The target is a bacterial chemoreceptor zinc-binding domain-containing protein.

Target sequence: MLHSEEIKNTIGAHGIWKQRLRRAIESGNGDFTVDKIKVDHQCDFGKWLHSLSSDEKNSPHWHNIQQLHAKFHIEAARLFELATQGKQQEALDAMLIGGDFARLSGQLTMAMVKWKSTIT

Starting minibinder: SEEEKEAIIDKIQAQIGELNKLYKKYLKLKDPEQKEKVKKELEKLLKKIKERIRENFGEDILSEFEAMVEN

A model of the two together, with the target as the first chain:
Amino acid sequence: MLHSEEIKNTIGAHGIWKQRLRRAIESGNGDFTVDKIKVDHQCDFGKWLHSLSSDEKNSPHWHNIQQLHAKFHIEAARLFELATQGKQQEALDAMLIGGDFARLSGQLTMAMVKWKSTIT
Amino acid sequence: SEEEKEAIIDKIQAQIGELNKLYKKYLKLKDPEQKEKVKKELEKLLKKIKERIRENFGEDILSEFEAMVEN
């Protein structure tokens, strides 16, 4: 059963994952690969999202969030690939506010807030 | 109401999309004066987005949003 506190905690987990990615891009090191980043169900947010019941997955909020989250991972993989090609500054610049990475992250956050509002 | 909160979030979602389009315009411009003008439009729109979040959902949600888009 989906709970408001669960949604709040899951937003935080997404933020933690984002920070790990940023650090990996900056250092050129980390436990990431492009292929691992592309897989949206391997991060804690994705594991949670895909663990929900059939009834919860029938929600239009779930579908919208799943699509945004999948797109977020594709963009994250693109940025990490840039970093592995020696284009670390280009990847970091693309993470700036207004870029696709920040847009998807912000839209995902607000989609989760929207879903939380329907649950109490 | 729930309907009012959903409409506000939909507007915020649209504004995030507008911010993205302005950013892409900023990147394509070559004239420094035009780039600075668009940059100020970006800053103004971001302030509007943040204030809409603060007013309707509070400081905690605003802080989460800032963490997601600025870091």
């Amino acid at each position: 059963m989906l709970h408001s506190e669960e949604i709040k905690n899951t937003i935080g987990a997404h933020g933690i994952w984002k920070q790990r990615l940023r650090r990996a891009i900056e250092s050129g090191n980390g436990d990431f690969t492009v292929d691992k980043i592309k897989v949206d169900h391997q991060c804690d947010f994705g594991k949670w999202l895909h663990s929900l019941s059939s009834d919860e997955k029938n929600s239009p909020h779930w579908h919208n969030i799943q699509q945004l989250h999948a797109k977020f991972h594709i963009e994250a993989a693109r940025l990490f690939e840039l970093a592995t090609q020696g284009k670390q500054q280009e990847a970091l610049d693309a993470m700036l506010i207004g870029g696709d990475f920040a847009r998807l992250s912000g839209q995902l956050t607000m989609a989760m807030v929207k879903w939380k509002s329907t649950i109490t | 109401s729930e309907e009012e909160k959903e409409a506000i979030i939909d507007k915020i979602q649209a504004q995030i999309g507008e911010l993205n389009k302005l950013y892409k315009k900023y990147l394509k411009l070559k004239d420094p004066e035009q780039k600075e003008k668009v940059k100020k439009e970006l800053e103004k729109l971001l302030k509007k987005i943040k204030e809409r979040i603060r007013e309707n959902f509070g400081e905690d949600i605003l802080s989460e949003f800032e963490a997601m888009v600025e870091n």

Every structure here is predicted, and every verdict on binding is computed from those structures rather than measured.

What does p.Ile12Tyr + p.Val69Ile do to the binder in the first round? Its Ile12 rests on target Met110, and its Val69 on target Ile97 and Ala102.

Prediction: The pair is strongly damaging, and the complex can no longer be modelled with confidence. Crowding is conceivable, but neither substitution can be singled out. Only improvements are carried forward, so the starting sequence remains the working design.

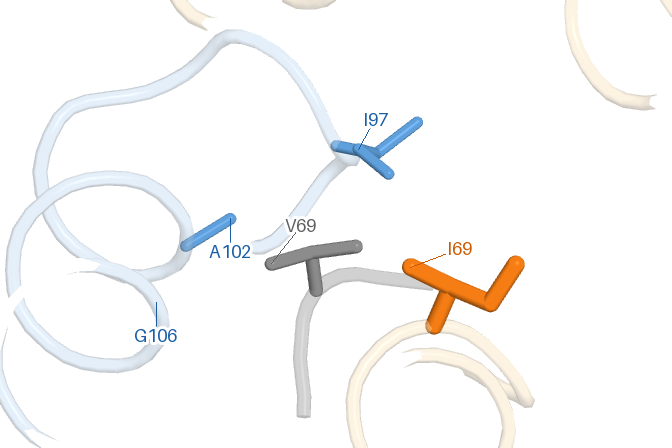
Binder p.Val69Ile near target Ile97, Ala102 and Gly106, with the old side chain gray, the new one orange and target residues blue. The close-ups each come from a single predicted structure, whose polar contacts are dashed; the text follows the consensus of the predictions, so the two can differ.

How does p.Ile16Thr fare? Ile16, in the binder's first helix, lies against target Arg103, Gly106 and Gln107.

Prediction: Affinity is computed to be much lower. Threonine touches only Arg103. Glycine has no side chain, so the surface at Gly106 probably needs a nonpolar group large enough to cover it.

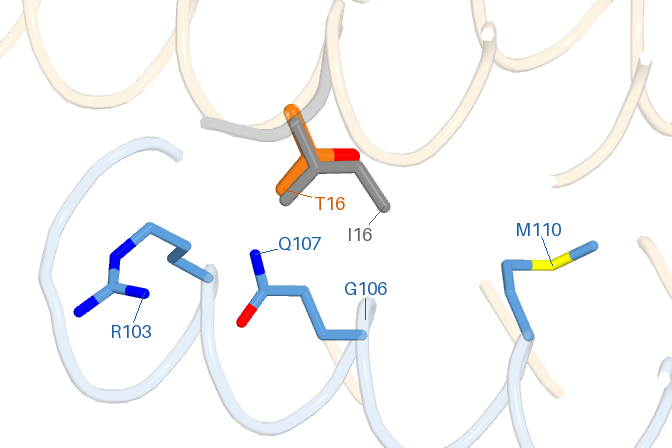
p.Ile16Thr beside target Arg103, Gly106 and Gln107.

What about p.Asp10Glu + p.Glu64Gln? Binder Asp10 forms a salt bridge with target Lys114, while Glu64, in the third helix, leans on target Ile11.

Prediction: The pair is tolerated, with no real gain. Glu10 only grazes Lys114, whereas Gln64 keeps Ile11 and hydrogen-bonds to the backbone of target Lys8. The two effects may offset each other.

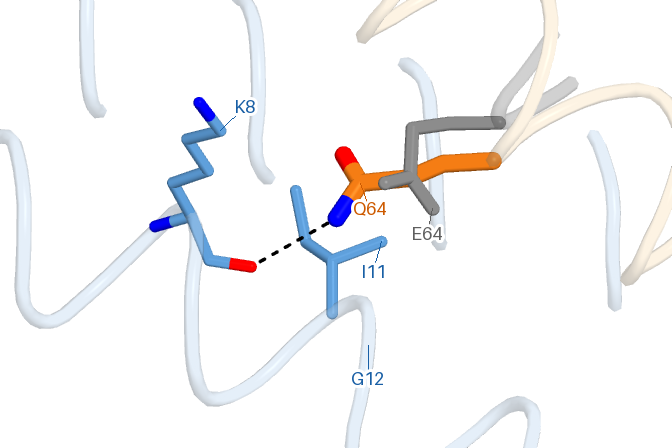
p.Glu64Gln beside target Lys8, Ile11 and Gly12.

Can p.Ile16Asn stand in for the isoleucine that covers target Arg103, Gly106 and Gln107?

Prediction: The predicted effect is strongly negative. Asparagine touches Arg103 and hydrogen-bonds to its backbone, but leaves the other two residues. As with threonine, a polar group seems a poor exchange for nonpolar packing here.

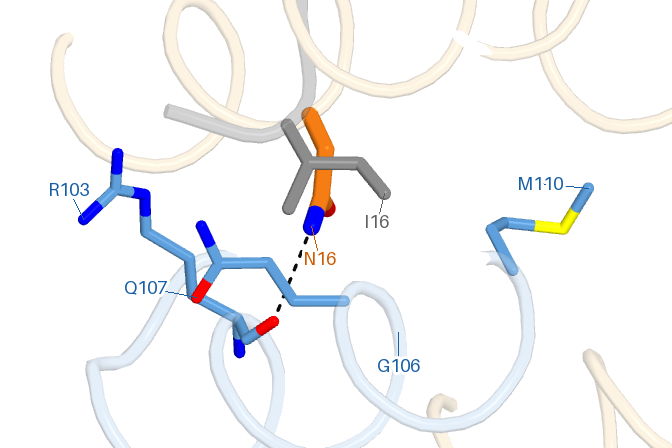
p.Ile16Asn beside target Arg103, Gly106 and Gln107.

What follows from p.Glu2Ser + p.Ile16Arg + p.Lys24Ile? Binder Glu2 brushes target Ser117 and Thr118, Ile16 covers the Gly106 patch, and Lys24 pairs with target Asp100.

Prediction: The set is computed to be highly unfavorable, and no reliable binding pose emerges. Earlier rounds cast suspicion on Arg16, which would also put positive charge near target Arg103, but removing the Lys24 salt bridge could contribute.

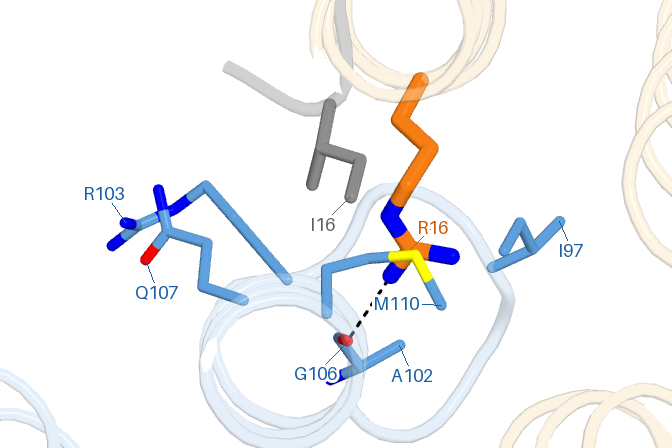
p.Ile16Arg among target Arg103, Gly106, Gln107 and Met110.

What happens with p.Ile9Leu, where the binder's isoleucine meets target Met110, Val113 and Lys114?

Prediction: Predicted affinity is lower. Leucine keeps only Lys114, and binder Phe57 also leaves Met110. The two side chains are the same size, so isoleucine's branch near the backbone probably fits this patch better.

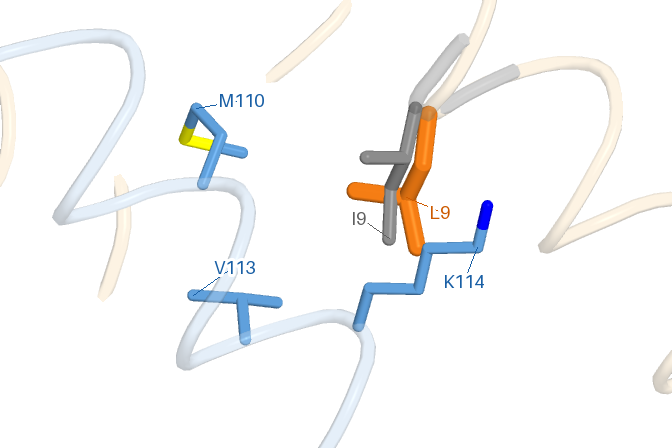
p.Ile9Leu beside target Met110, Val113 and Lys114.

How does the round with p.Lys24Arg + p.Val69Leu turn out? Binder Lys24 bridges to target Asp100, and Val69 touches target Ile97 and Ala102.

Prediction: A large drop in affinity is expected. Arg24 preserves the salt bridge, while Leu69 keeps Ala102 but loses Ile97. That loss may matter, although neither substitution is tested alone.

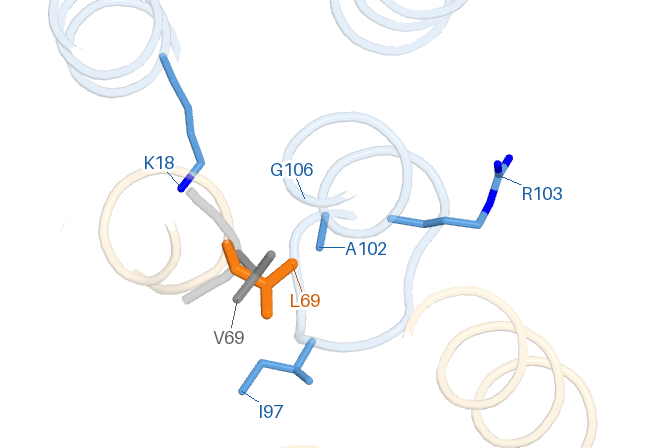
p.Val69Leu near target Ile97 and Ala102.

Does p.Glu6Met make a difference? Glu6, early in the binder's first helix, lies along target Lys114.

Prediction: Predicted affinity is essentially unchanged. Methionine keeps Lys114 and reaches target Thr118, suggesting that extra packing at this edge is worth little.

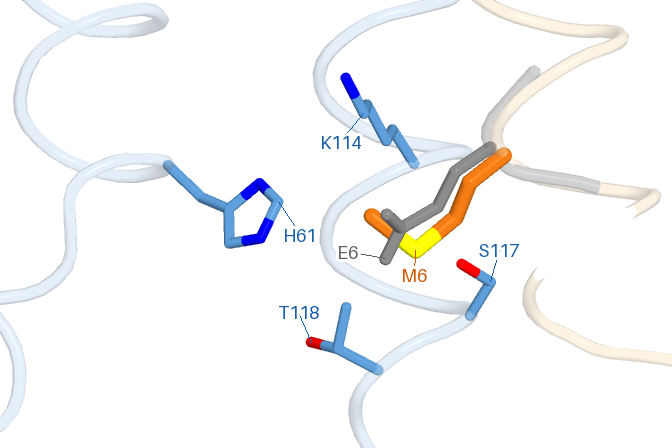
p.Glu6Met beside target Lys114, Ser117 and Thr118.

What does p.Val69Tyr do on its own, in place of the valine against target Ile97 and Ala102?

Prediction: It is predicted to be tolerated, without advantage. Tyrosine keeps both contacts and hydrogen-bonds to the backbone of target Gly98, but binder Leu19 loses Ile97 and Gly98, perhaps cancelling the gain. Bulk alone at position 69 therefore seems unlikely to explain the earlier setbacks.

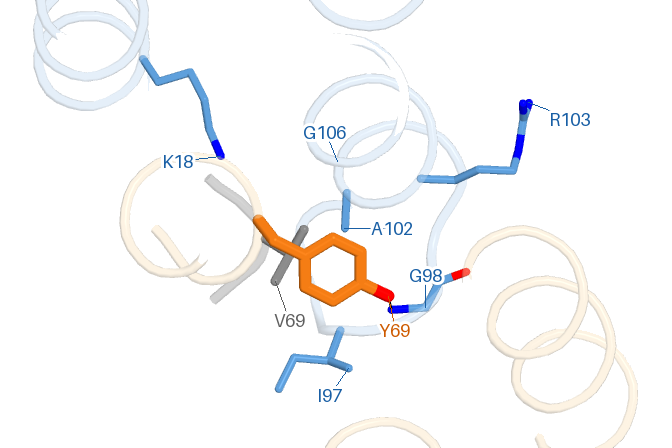
p.Val69Tyr near target Ile97, Gly98 and Ala102.

What comes of p.Gln13Asn + p.Ala67Met? Binder Gln13 rests on target Gln107 and hydrogen-bonds to its backbone, and the backbone of Ala67 bonds to target Lys18.

Prediction: The computed effect is neutral. The shorter Asn13 scarcely reaches Gln107 or Met110, while Met67 settles on target Gly12 and Gly15. New packing may make up for the lost bonds.

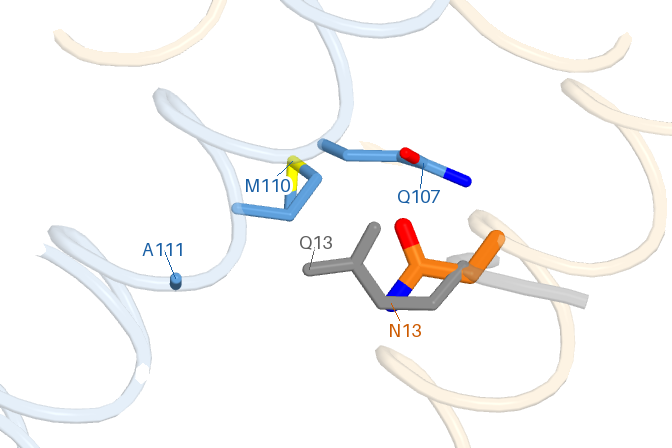
p.Gln13Asn beside target Gln107 and Met110.

What about p.Gly17Asp? Gly17, in the binder's first helix, makes only glancing contact with target Arg103 and Gln107.

Prediction: The predicted effect is positive, and Asp17 enters the working design. It forms a salt bridge with Arg103 and a hydrogen bond with Gln107, while binder Gln13 gains bonds to Gln107 too. These probably outweigh the loss of binder Asn20's bond to Arg103 and of some packing on target Met110.

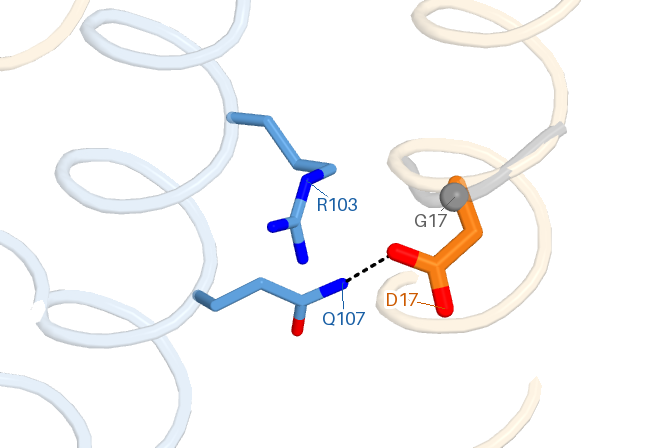
p.Gly17Asp beside target Arg103 and Gln107.

How does p.Tyr23Phe compare? Binder Tyr23 lies over the target loop at Gly98 and Gly99 and hydrogen-bonds to the backbone of target Asp93.

Prediction: Computed affinity stays about level. Phenylalanine gives up the bond but still covers both glycines and adds target Leu96, so the ring appears to matter more than the hydroxyl.

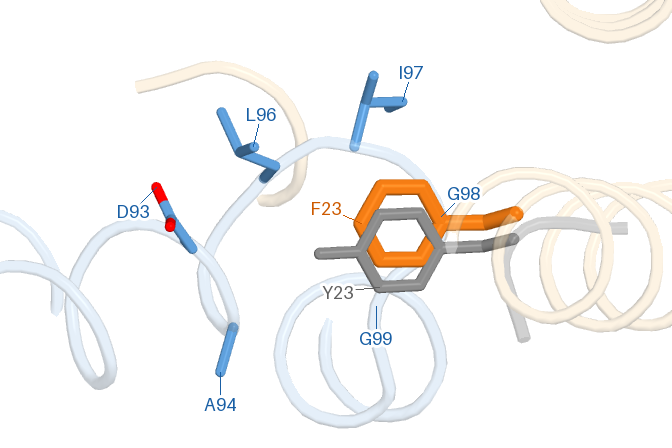
p.Tyr23Phe near target Asp93, Leu96, Gly98 and Gly99.

What is the effect of p.Gln13Lys + p.Asp17Gln? Binder Gln13 bonds to target Gln107 and touches Met110, and Asp17 engages target Arg103 and Gln107.

Prediction: Together they are predicted to be severely damaging. Lys13 sits near the like charge of target Lys114, and Gln17 loses the salt bridge and hardly meets Gln107. Both changes plausibly hurt on this positively charged face.

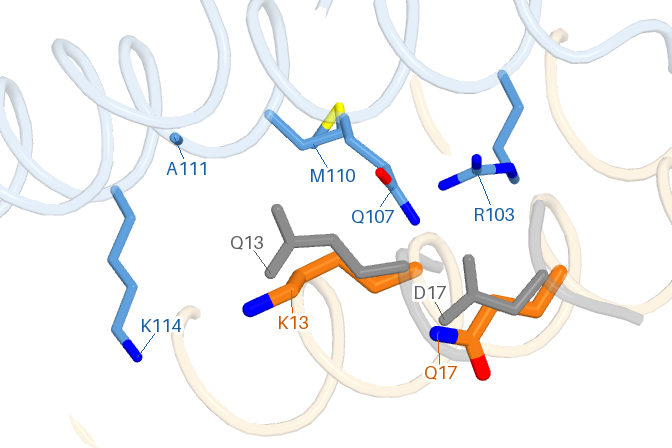
p.Gln13Lys and p.Asp17Gln near target Arg103, Gln107 and Lys114.

And p.Gln13Ala + p.Glu64Leu + p.Ala67Arg? Binder Gln13 contacts target Gln107 and Met110, Glu64 rests on target Ile11, and Ala67 bonds through its backbone to target Lys18.

Prediction: The trio is computed to be favorable, and all three join the working design. Ala13 retains a backbone bond to Gln107, Leu64 packs against target Lys8 and Ile11, and Arg67 lies on target Gly15. Binder Ile61 also reaches Lys8. Broader third-helix packing may explain the gain, but the credit cannot be divided.

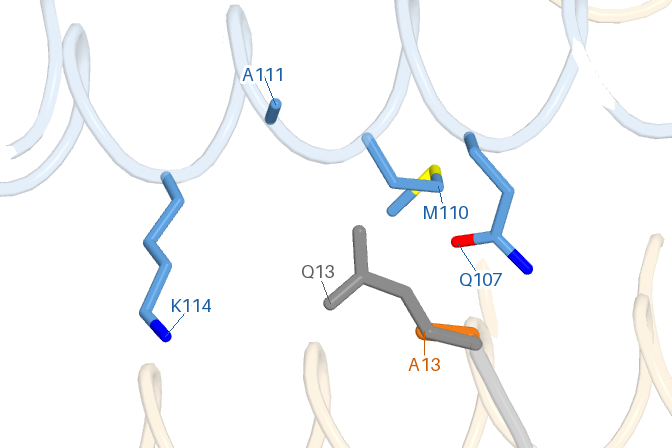
p.Gln13Ala beside target Gln107 and Met110.

How does p.Asn20Tyr + p.Arg67His fare? Binder Asn20 hydrogen-bonds to target Asp100 and the Gly98 backbone and touches Arg103, while Arg67 covers target Gly15.

Prediction: Predicted affinity is far lower. Tyr20 still bonds to Asp100 but no longer to Gly98, and His67 makes only faint contact. Binder Asp17 and Lys24 both lose their salt bridges, possibly because the ring intrudes between them, though the histidine may share the blame.

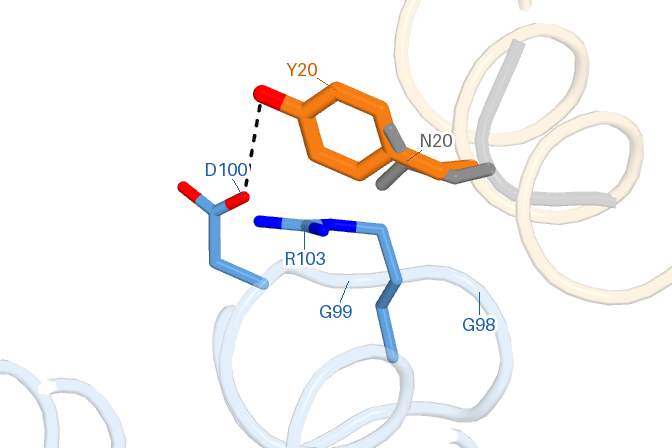
p.Asn20Tyr beside target Gly98, Gly99, Asp100 and Arg103.

What does p.Tyr23Trp + p.Phe65Arg + p.Glu70Arg bring? Binder Tyr23 covers target Gly98 and Gly99, Phe65 touches target Thr109, and Glu70 skims target Lys18 and Ile97.

Prediction: The combination is computed to be very unfavorable, and the binder shifts position. Trp23 spreads over more of the loop region, Arg65 meets target Ile16, and Arg70 finds no lasting partner. Binder Ile9 loses target Val113, and Asp10 its salt bridge. The shift is the likely cost, but which substitution drives it is unclear.

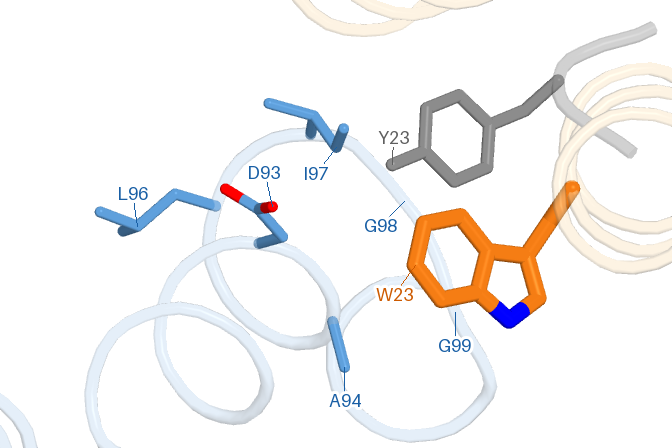
p.Tyr23Trp near target Asp93, Ala94, Ile97, Gly98 and Gly99.

Does p.Phe57His matter? Phe57, in the binder's second helix, sits against target Val113.

Prediction: The substitution is predicted to be tolerated, with no benefit. Histidine keeps the contact, suggesting that a smaller, more polar ring suffices here.

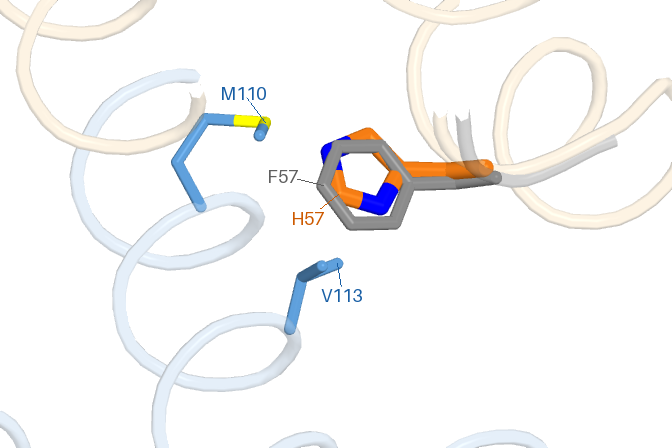
p.Phe57His beside target Met110 and Val113.

What results from p.Glu2Ser + p.Met68Asn? Binder Glu2 touches target Thr118, and Met68 lies against target His14, Gly15 and Ser105, with a backbone bond to Ser105.

Prediction: The pair is predicted to be advantageous, and both are kept. Ser2 hardly touches the target. Asn68 retains His14 and the Ser105 bond and adds hydrogen bonds to target Thr109 and the Ile11 backbone, while binder Phe65 returns to target Met110. An amide linking two target helices is the likelier cause, though it is not tested alone.

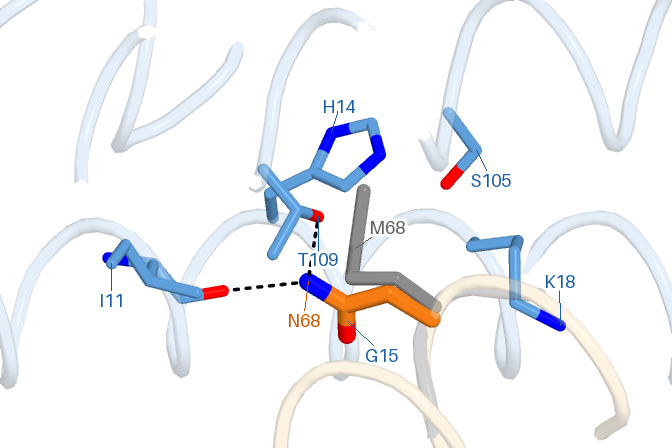
p.Met68Asn among target Ile11, His14, Ser105 and Thr109.

The best design overall carries p.Glu2Ser + p.Gln13Ala + p.Gly17Asp + p.Glu64Leu + p.Ala67Arg + p.Met68Asn. Its interface is modelled with confidence, and its predicted affinity is far higher than at the start.

Final sequence: SSEEKEAIIDKIAAQIDELNKLYKKYLKLKDPEQKEKVKKELEKLLKKIKERIRENFGEDILSLFERNVEN

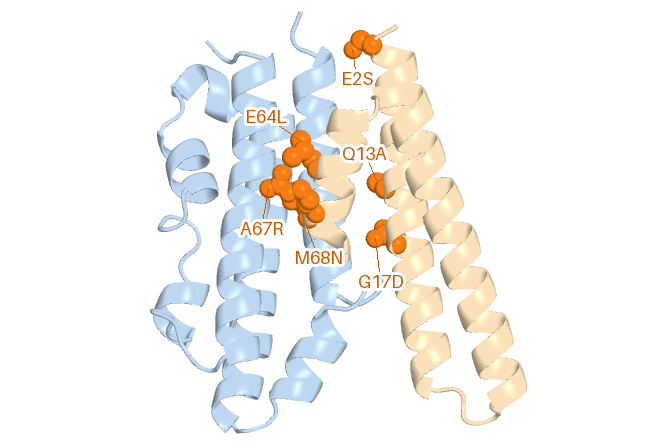
The final complex, with the target pale blue, the binder pale orange and side chains that differ from the start as orange spheres.

What does this target want from a binder?

The predictions favor a nonpolar center, with binder Ile16 over target Gly106 and Ile9 against target Met110, Val113 and Lys114. Beside it they favor complementary charge, most clearly Asp17 opposite target Arg103, along with the retained Asp10 and Lys24 opposite target Lys114 and Asp100. At the target's glycine loop, a compact Asn20 and a tyrosine or phenylalanine at binder position 23 suit the models. In the binder's third helix, packing by Leu64 and Arg67 and hydrogen bonding by Asn68 accompany gains, although each arrives with other substitutions.

The predictions argue against polar residues at binder position 16 and leucine at 9. Less certainly, since these are tested only in combinations, they discourage lysine at 13, removing the acid at 17, tyrosine at 12 or 20, and any set of changes that displaces the binder.